# Redesigning a minibinder against glycerophosphoryl diester phosphodiesterase

The target is glycerophosphoryl diester phosphodiesterase from Deinococcales.

Target sequence: MLLLGHRGTPLTHTENTLPGFQAALEAGLGGVELDVQPTRDGRFVVMHDAHLPDGRLIQALTQQEIQRESPEVPTLEAVLEWLTPRLEVTVNVELKNDHGANDGRERRLVEVLNRFPVRERIVISCFHPLSLLRLRAADPSYRLGYLYAEGAGPALLHRIVPLMPLYSLNPHHSLVSYDMVRRAHARGLKVMPWTVNDPQVASRLARWGVDGLIGDRPEVLLEAARAAKTGVDV

Starting binder sequence: GVIERAVRYARKHGVPEDQIDALVELHDELEADGEEGAEDLAALEDMLQQLLEDDEPEVFKRLVAVVAEYMKMKRQQ

The two are predicted to dock like this:
Amino acid sequence: MLLLGHRGTPLTHTENTLPGFQAALEAGLGGVELDVQPTRDGRFVVMHDAHLPDGRLIQALTQQEIQRESPEVPTLEAVLEWLTPRLEVTVNVELKNDHGANDGRERRLVEVLNRFPVRERIVISCFHPLSLLRLRAADPSYRLGYLYAEGAGPALLHRIVPLMPLYSLNPHHSLVSYDMVRRAHARGLKVMPWTVNDPQVASRLARWGVDGLIGDRPEVLLEAARAAKTGVDV
Amino acid sequence: GVIERAVRYARKHGVPEDQIDALVELHDELEADGEEGAEDLAALEDMLQQLLEDDEPEVFKRLVAVVAEYMKMKRQQ
Repeated sequence: MLLLGHRGTPLTHTENTLPGFQAALEAGLGGVELDVQPTRDGRFVVMHDAHLPDGRLIQALTQQEIQRESPEVPTLEAVLEWLTPRLEVTVNVELKNDHGANDGRERRLVEVLNRFPVRERIVISCFHPLSLLRLRAADPSYRLGYLYAEGAGPALLHRIVPLMPLYSLNPHHSLVSYDMVRRAHARGLKVMPWTVNDPQVASRLARWGVDGLIGDRPEVLLEAARAAKTGVDV
Repeated sequence: GVIERAVRYARKHGVPEDQIDALVELHDELEADGEEGAEDLAALEDMLQQLLEDDEPEVFKRLVAVVAEYMKMKRQQ
């Protein structure tokens, strides 16, 4: 079972930063999930929101301007350098594109990722189906995950998008059932729920045979995975 | 509307007619569902509209192939 720290370890370290990523690994997790935002110059920074804490829109700034003025915000390249020597670490990269904008961000993300020897350790996840289609067209070798939640799009999409050539379904944990996991596995799809912070939910999902868990609390994820291997409820 | 433009674009780029038929069938079913299908119809039409504007045939063809697979599976249930 793959256990990923959501934005690293946001309950003990600043989210989406290298110290938090390192802390997730030291806790015993198999990797991290992080968010990338496109900059004006076709590069990326690691940040959940489209704007910096001071209110400036990330896509209106170059990567260099952000590094100079907000050095606490990592570049994607800095994270990929950190990842390069860590051969057993998986990183789930969430590409933000809430409105499905066709501004080249999918192609640019693949171009940045291709500069590093990390392909087999990356999963690219998106909420927007057009981004998944564009990513697949840009480089068919990357593993893709479909992010979705209740109310985050029409019901049709939840039925159609899983038929795309995907690696995983990344549902909000409340949408997961035993039957859903069985149907996903019958199609060769992994199931990677988020954001799993409740120990009882983590235990149930792990026993249903999900392929991984994404959460803020490393101890909760580790205990659920351990108990599922021994057949003991957590 | 957008479905007629999508059909012409699909033929121009060599999409098989059975896949085009499946796309039209899905669109027709969503229209017939009225309010219950309205969100789904809007989502389908928005994706088609954006793909037509992008003029990226490979991405468009992938969506139509997924719709065709969906309609095939739906008919077997």

All structures here, and all verdicts on whether a change strengthens, weakens or maintains binding, are computed rather than measured.

## Round 1: Asp40

The starting design is the first baseline, and it receives methionine in place of Asp40, in helix 3. The aspartate hydrogen-bonds to the backbone of the target's Ala155 and Leu156, rests against Leu156 and forms a salt bridge with Arg159.

The result is a large predicted loss, and Asp40 stays. No reliable bound arrangement emerges, probably because methionine cannot reproduce the carboxylate's pairing with backbone amides and a positive charge.

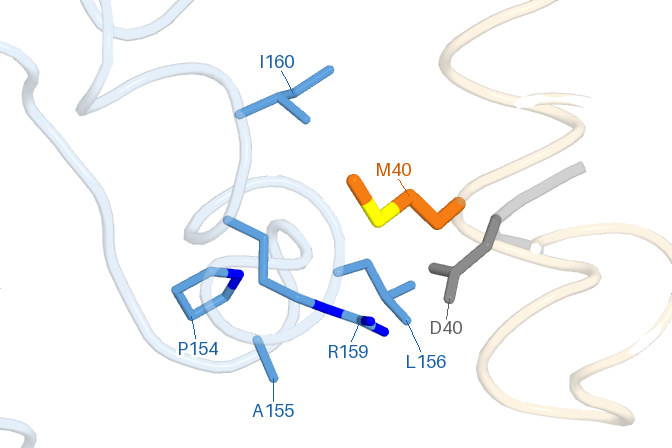
Methionine (orange) in place of the binder's Asp40 (gray), with target residues including Ala155, Leu156 and Arg159 in blue. Only one of the repeated predictions is pictured each time, with dashes for its possible hydrogen bonds; the text goes by what most predictions agree on, which may be fewer bonds.

## Round 2: Val66

Helix 4 takes tyrosine in place of Val66, which sits against the target's Ile160, Leu163 and Met164.

The variant ranks worse and is set aside. Tyrosine keeps Leu163 and Met164 and reaches the target's Leu133 and Pro165, but leaves Ile160, while binder Met47 loses target Leu157. The ring may be too bulky to let the helices settle.

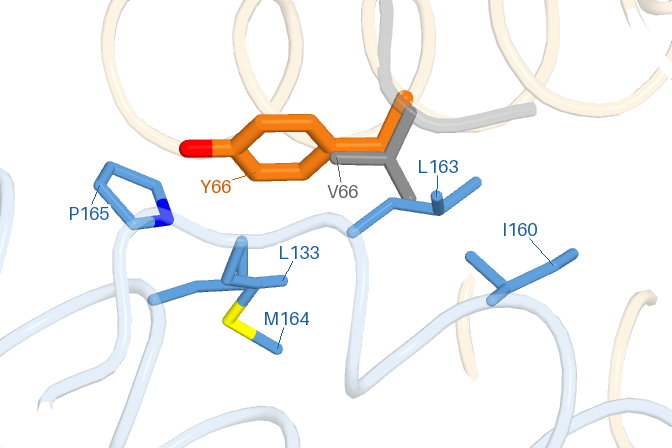
Tyrosine in place of Val66, among the target's Leu133, Ile160, Leu163, Met164 and Pro165.

## Round 3: Gln50

This round puts leucine in place of Gln50, a helix 3 residue that touches the target's Leu130 and hydrogen-bonds to the backbone of Gly100.

A weaker binder is expected, so glutamine remains. Leucine still meets Leu130 but cannot make the hydrogen bond. A new bond from binder Glu56 to target Asn102 apparently does not compensate.

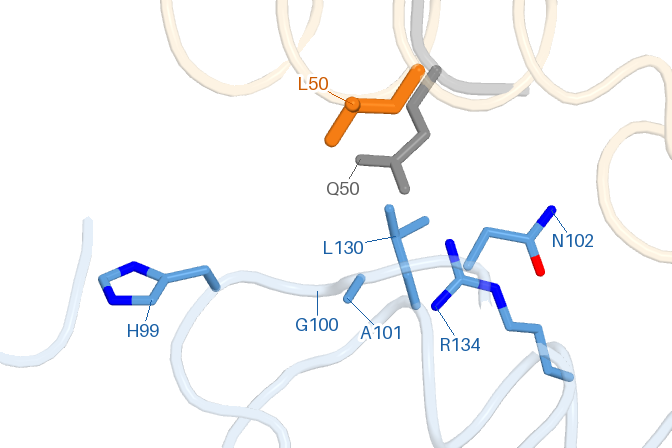
Leucine in place of Gln50, near the target's Gly100, Asn102 and Leu130.

## Round 4: Ala43 and Val66

Two substitutions arrive together: glutamine in place of Ala43 in helix 3, and aspartate in place of Val66. The alanine touches the target's Pro154, and the valine its Ile160, Leu163 and Met164.

The pair ranks far worse and is dropped. The modelling finds no convincing way to seat this binder. Burying a charge among hydrophobic side chains is a plausible cause, though neither substitution is tested alone.

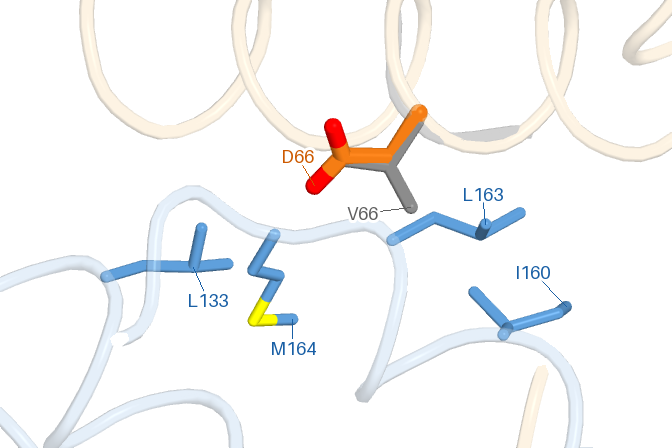
Aspartate in place of Val66, overlaid on the baseline's pose beside the target's Ile160, Leu163 and Met164.

## Round 5: Tyr70

Phenylalanine goes in place of Tyr70, in helix 4. The tyrosine lies against the target's Leu156, Arg159, Ile160 and Leu163, and hydrogen-bonds to Arg159.

The substitution is predicted to be harmless but offers no clear advantage, so the baseline stands. Phenylalanine keeps the same neighbors without the hydrogen bond, suggesting that the ring matters more than the hydroxyl.

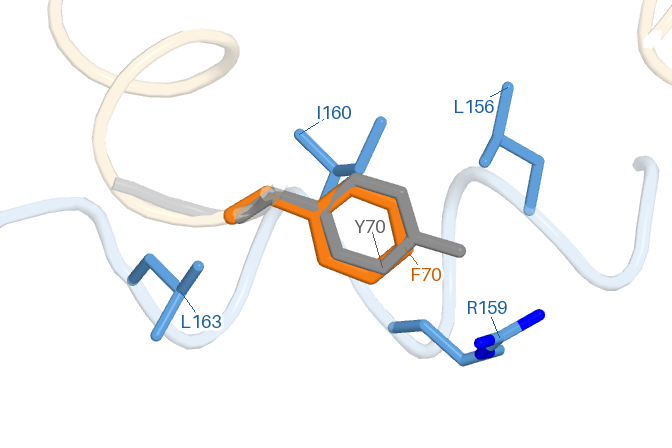
Phenylalanine in place of Tyr70, with the target's Leu156, Arg159, Ile160 and Leu163.

## Round 6: Leu26

In helix 2, the binder gets glutamine in place of Leu26, which leans on the target's Leu156.

This brings a predicted loss, and leucine is retained. Glutamine only grazes Leu156, and its polar amide is probably a poor partner for that oily side chain.

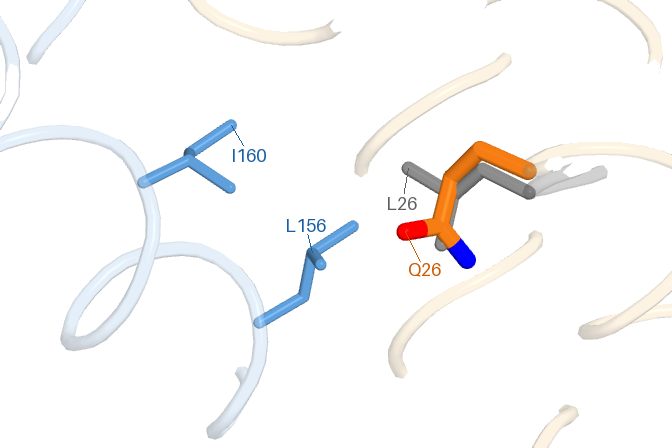
Glutamine in place of Leu26, near the target's Leu156 and Ile160.

## Round 7: Asp54

Next comes asparagine in place of Asp54, in helix 3. The aspartate touches and hydrogen-bonds to the target's Asn102, and forms a salt bridge with Arg134.

The predicted gain is large, and this design becomes the baseline. Asn54 still touches Asn102 but gives up both polar interactions. Meanwhile, binder Glu56 now contacts and hydrogen-bonds to Asn102, and binder Gln50 bonds to the backbone of target His99. Removing the charge may let these neighbors engage the target's loop more favorably, outweighing the lost salt bridge.

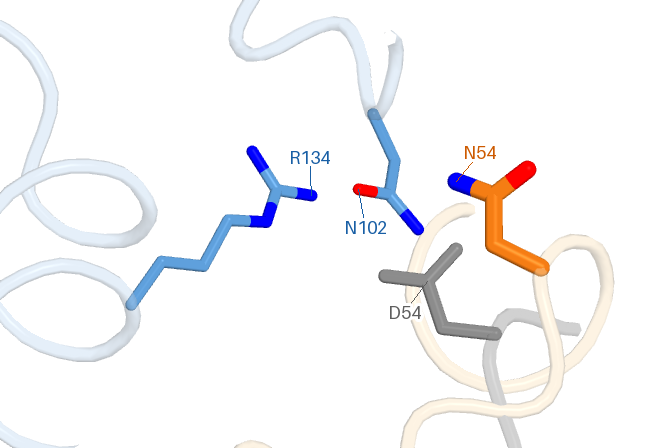
Asparagine in place of Asp54, beside the target's Asn102 and Arg134.

## Round 8: Met47

Helix 3 receives lysine in place of Met47, which nestles against the target's Pro129, Leu130 and Leu157.

The variant is expected to be a far weaker binder and is discarded. Its position on the target cannot be modelled with confidence. Lysine is long and flexible like methionine, but its charged tip is likely costly to pull out of water onto a nonpolar surface.

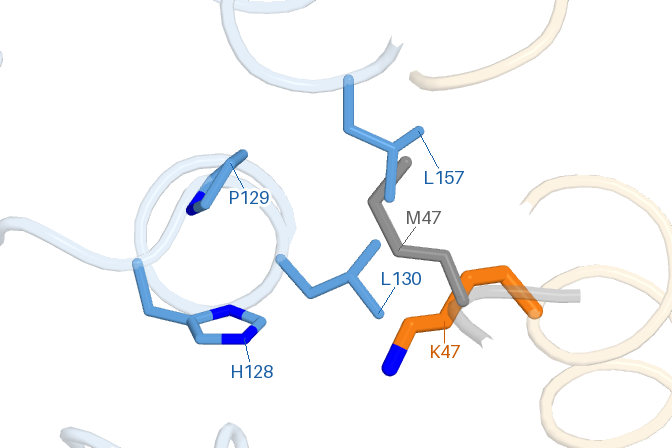
Lysine in place of Met47, with the target's Pro129, Leu130 and Leu157.

## Round 9: Val67 and Tyr70

Helix 4 now carries glycine in place of Val67 and methionine in place of Tyr70. The valine has no lasting contact with the target, whereas the tyrosine covers its Leu156, Arg159, Ile160 and Leu163.

Together they are predicted to be very harmful, and neither is kept. Methionine meets the same residues without the hydrogen bond to Arg159, glycine makes no steady contact, and binder Asp40 gains packing against target Ala155. These contacts hardly explain so large a loss. Glycine may destabilize the helix, or methionine may fill the space less well than a ring.

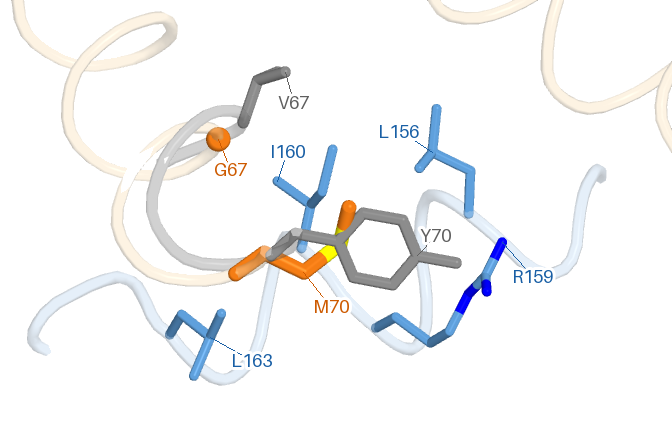
Methionine in place of Tyr70 and glycine in place of Val67, with the target's Leu156, Arg159, Ile160 and Leu163.

## Round 10: Ala43 and Glu69

This round combines phenylalanine in place of Ala43 with lysine in place of Glu69. The alanine touches the target's Pro154, and the glutamate, in helix 4, touches its Leu163.

The design ranks better, and both substitutions join Asn54 in the baseline. Phe43 spans the target's Pro129, Pro154 and Leu157, while Lys69 simply keeps the Leu163 contact. Aromatic rings pack well against proline, so broader hydrophobic coverage could explain the gain, but the charge reversal may also contribute.

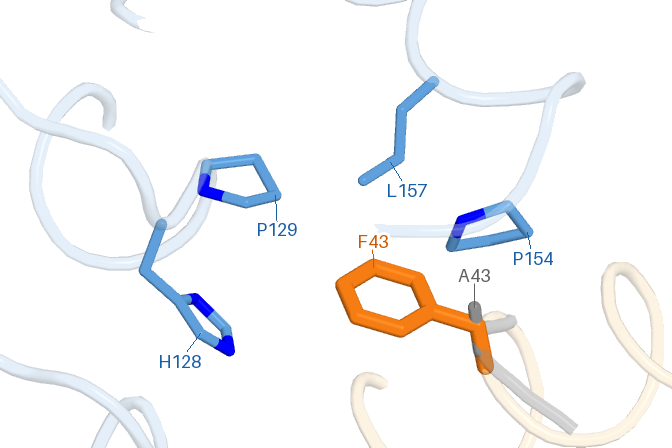
Phenylalanine in place of Ala43, among the target's Pro129, Pro154 and Leu157.

## Round 11: Ile3 and Gln50

The substitutions are leucine in place of Ile3, in helix 1, and glutamate in place of Gln50. Ile3 makes no consistent target contact, while Gln50 touches the target's Leu130 and bonds to the backbone of His99.

The outcome is a predicted loss, leaving the baseline unchanged. Glu50 keeps Leu130, trades His99 for the backbone of target Asn102 and forms a salt bridge with Arg134. Leu3 stays out of the interface. Glutamate lacks glutamine's hydrogen-bond donor, which may matter, although an effect of Leu3 cannot be excluded.

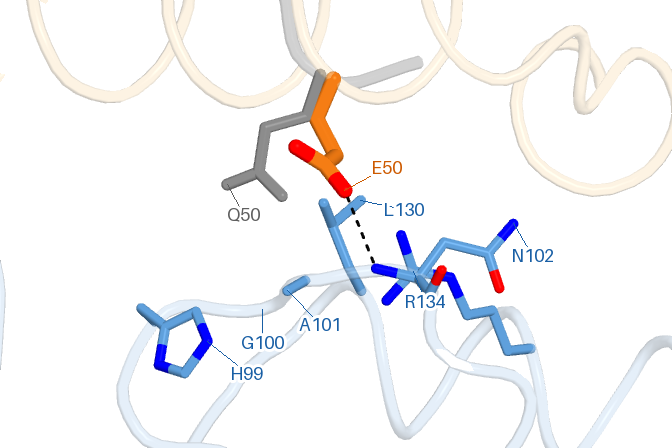
Glutamate in place of Gln50, near the target's His99, Asn102, Leu130 and Arg134.

## Round 12: Ala42 and Gln50

Glutamate in place of Gln50 is now paired with glutamine in place of Ala42, also in helix 3. The alanine has no regular partner on the target, and Gln50 engages its His99 and Leu130.

This pair also ranks worse and is not adopted. Gln42 finds no steady contact. Glu50 again bonds to the target's Asn102 backbone and Arg134, and touches Gly100, Ala101 and Leu130. Two losses sharing this glutamate suggest, without isolating it, that the site prefers a neutral amide even when a salt bridge is available.

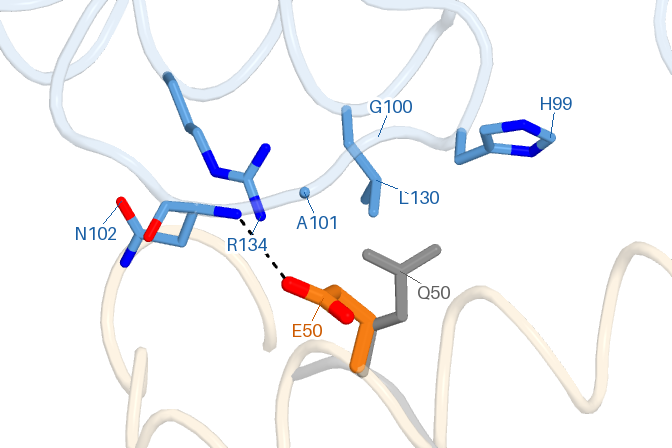
Glutamate in place of Gln50, with the target's His99 through Asn102, Leu130 and Arg134.

## Round 13: Glu39

The binder takes isoleucine in place of Glu39, a helix 3 residue resting on the target's Pro154.

The substitution is predicted to be harmful, so glutamate stays. Isoleucine preserves the Pro154 contact, but neighboring binder Asp40 loses its salt bridge to target Arg159. The branched side chain may shift this part of the helix.

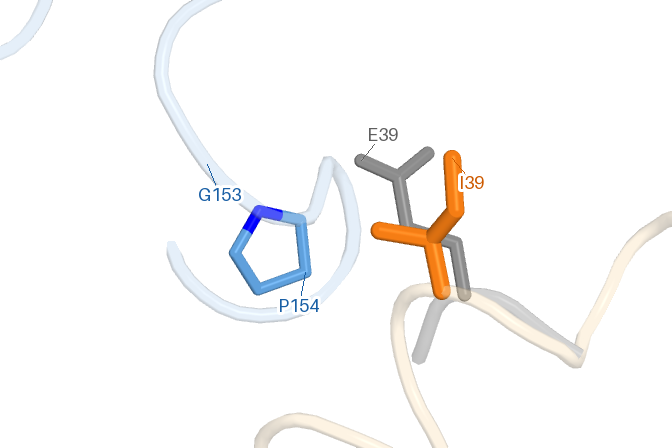
Isoleucine in place of Glu39, beside the target's Gly153 and Pro154.

## Round 14: Val66 and Met73

Helix 4 gets isoleucine in place of Val66 and glutamate in place of Met73. Both original residues touch the target's Leu163, and the valine also meets Ile160 and Met164.

The variant is expected to be a weaker binder, and the baseline holds. Ile66 retains valine's contacts, whereas Glu73 leaves Leu163 for a salt bridge with target Arg187. Binder Gln50 also loses its bond to target His99. The new ion pair may not repay the lost packing.

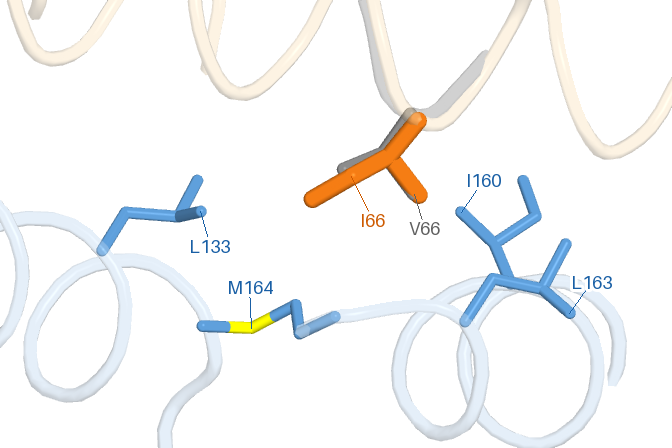
Isoleucine in place of Val66, with the target's Leu133, Ile160, Leu163 and Met164.

## Round 15: Val59

Alanine goes in place of Val59, in helix 4, where the valine contacts the target's Leu133 and Arg134.

A large predicted loss follows, and valine is kept. Alanine reaches only Leu133. Binder Phe43 picks up target Leu156, but the binder's Gln50 and Glu56 lose their hydrogen bonds to the target's His99 and Asn102. Valine's bulk probably braces this end of the interface.

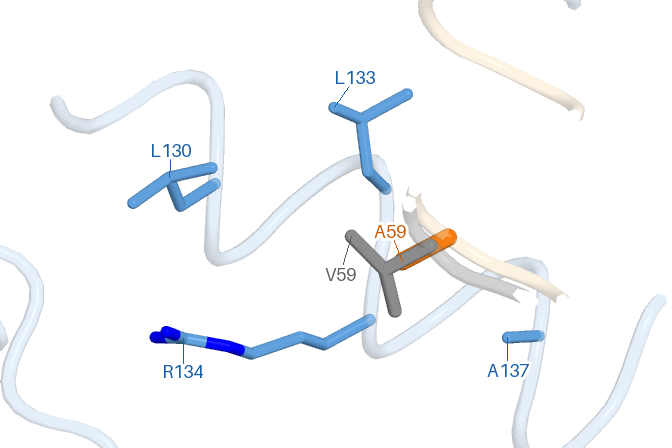
Alanine in place of Val59, near the target's Leu130, Leu133, Arg134 and Ala137.

## Round 16: Val66

Isoleucine in place of Val66 is tried alone, at the site facing the target's Ile160, Leu163 and Met164.

It ranks about level with the baseline, which keeps valine. The contacts are unchanged, so there seems to be room for one more carbon. This points to Glu73 as the likely source of the loss in round 14.

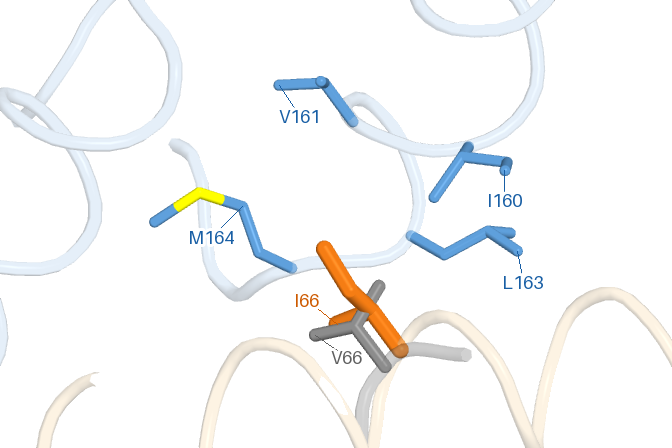
Isoleucine in place of Val66, beside the target's Ile160, Val161, Leu163 and Met164.

## What this target wants from a binder

The best design comes from round 10 and ranks far better than the start, with a confidently modelled interface. It carries phenylalanine in place of Ala43, asparagine in place of Asp54 and lysine in place of Glu69.

Final binder sequence: GVIERAVRYARKHGVPEDQIDALVELHDELEADGEEGAEDLAFLEDMLQQLLENDEPEVFKRLVAVVAKYMKMKRQQ

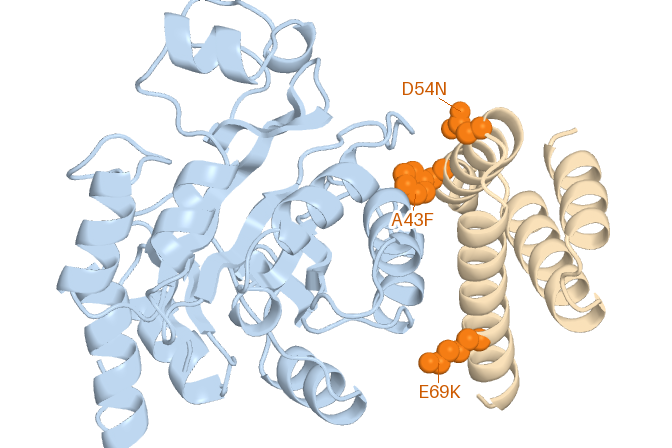
The final complex, with the target in pale blue, the binder in pale orange and the substituted Phe43, Asn54 and Lys69 as orange spheres.

The predictions favor a hydrophobic face on binder helices 3 and 4, supported by Leu26. Phe43, adopted together with Lys69, joins Met47 in covering the target's Pro129, Leu130, Pro154 and Leu157, while Val59 sits against target Leu133. The patch around the target's Ile160 and Leu163 suits valine or isoleucine at binder position 66, tyrosine or phenylalanine at 70, and methionine at 73.

Around that face, the favored polar residues are specific. Binder Asp40, with Glu39 beside it, engages the target's backbone and Arg159. Neutral amides at binder positions 50 and 54 suit the target loop from His99 to Asn102.

The predictions argue against placing a charge at 47 and probably at 66 or 73, a large ring at 66, a smaller residue at 59 or a polar one at 26. Glycine within helix 4 is also suspect. A new salt bridge is not enough reason to keep a substitution, since the variants that form one at 50 or 73 all rank worse.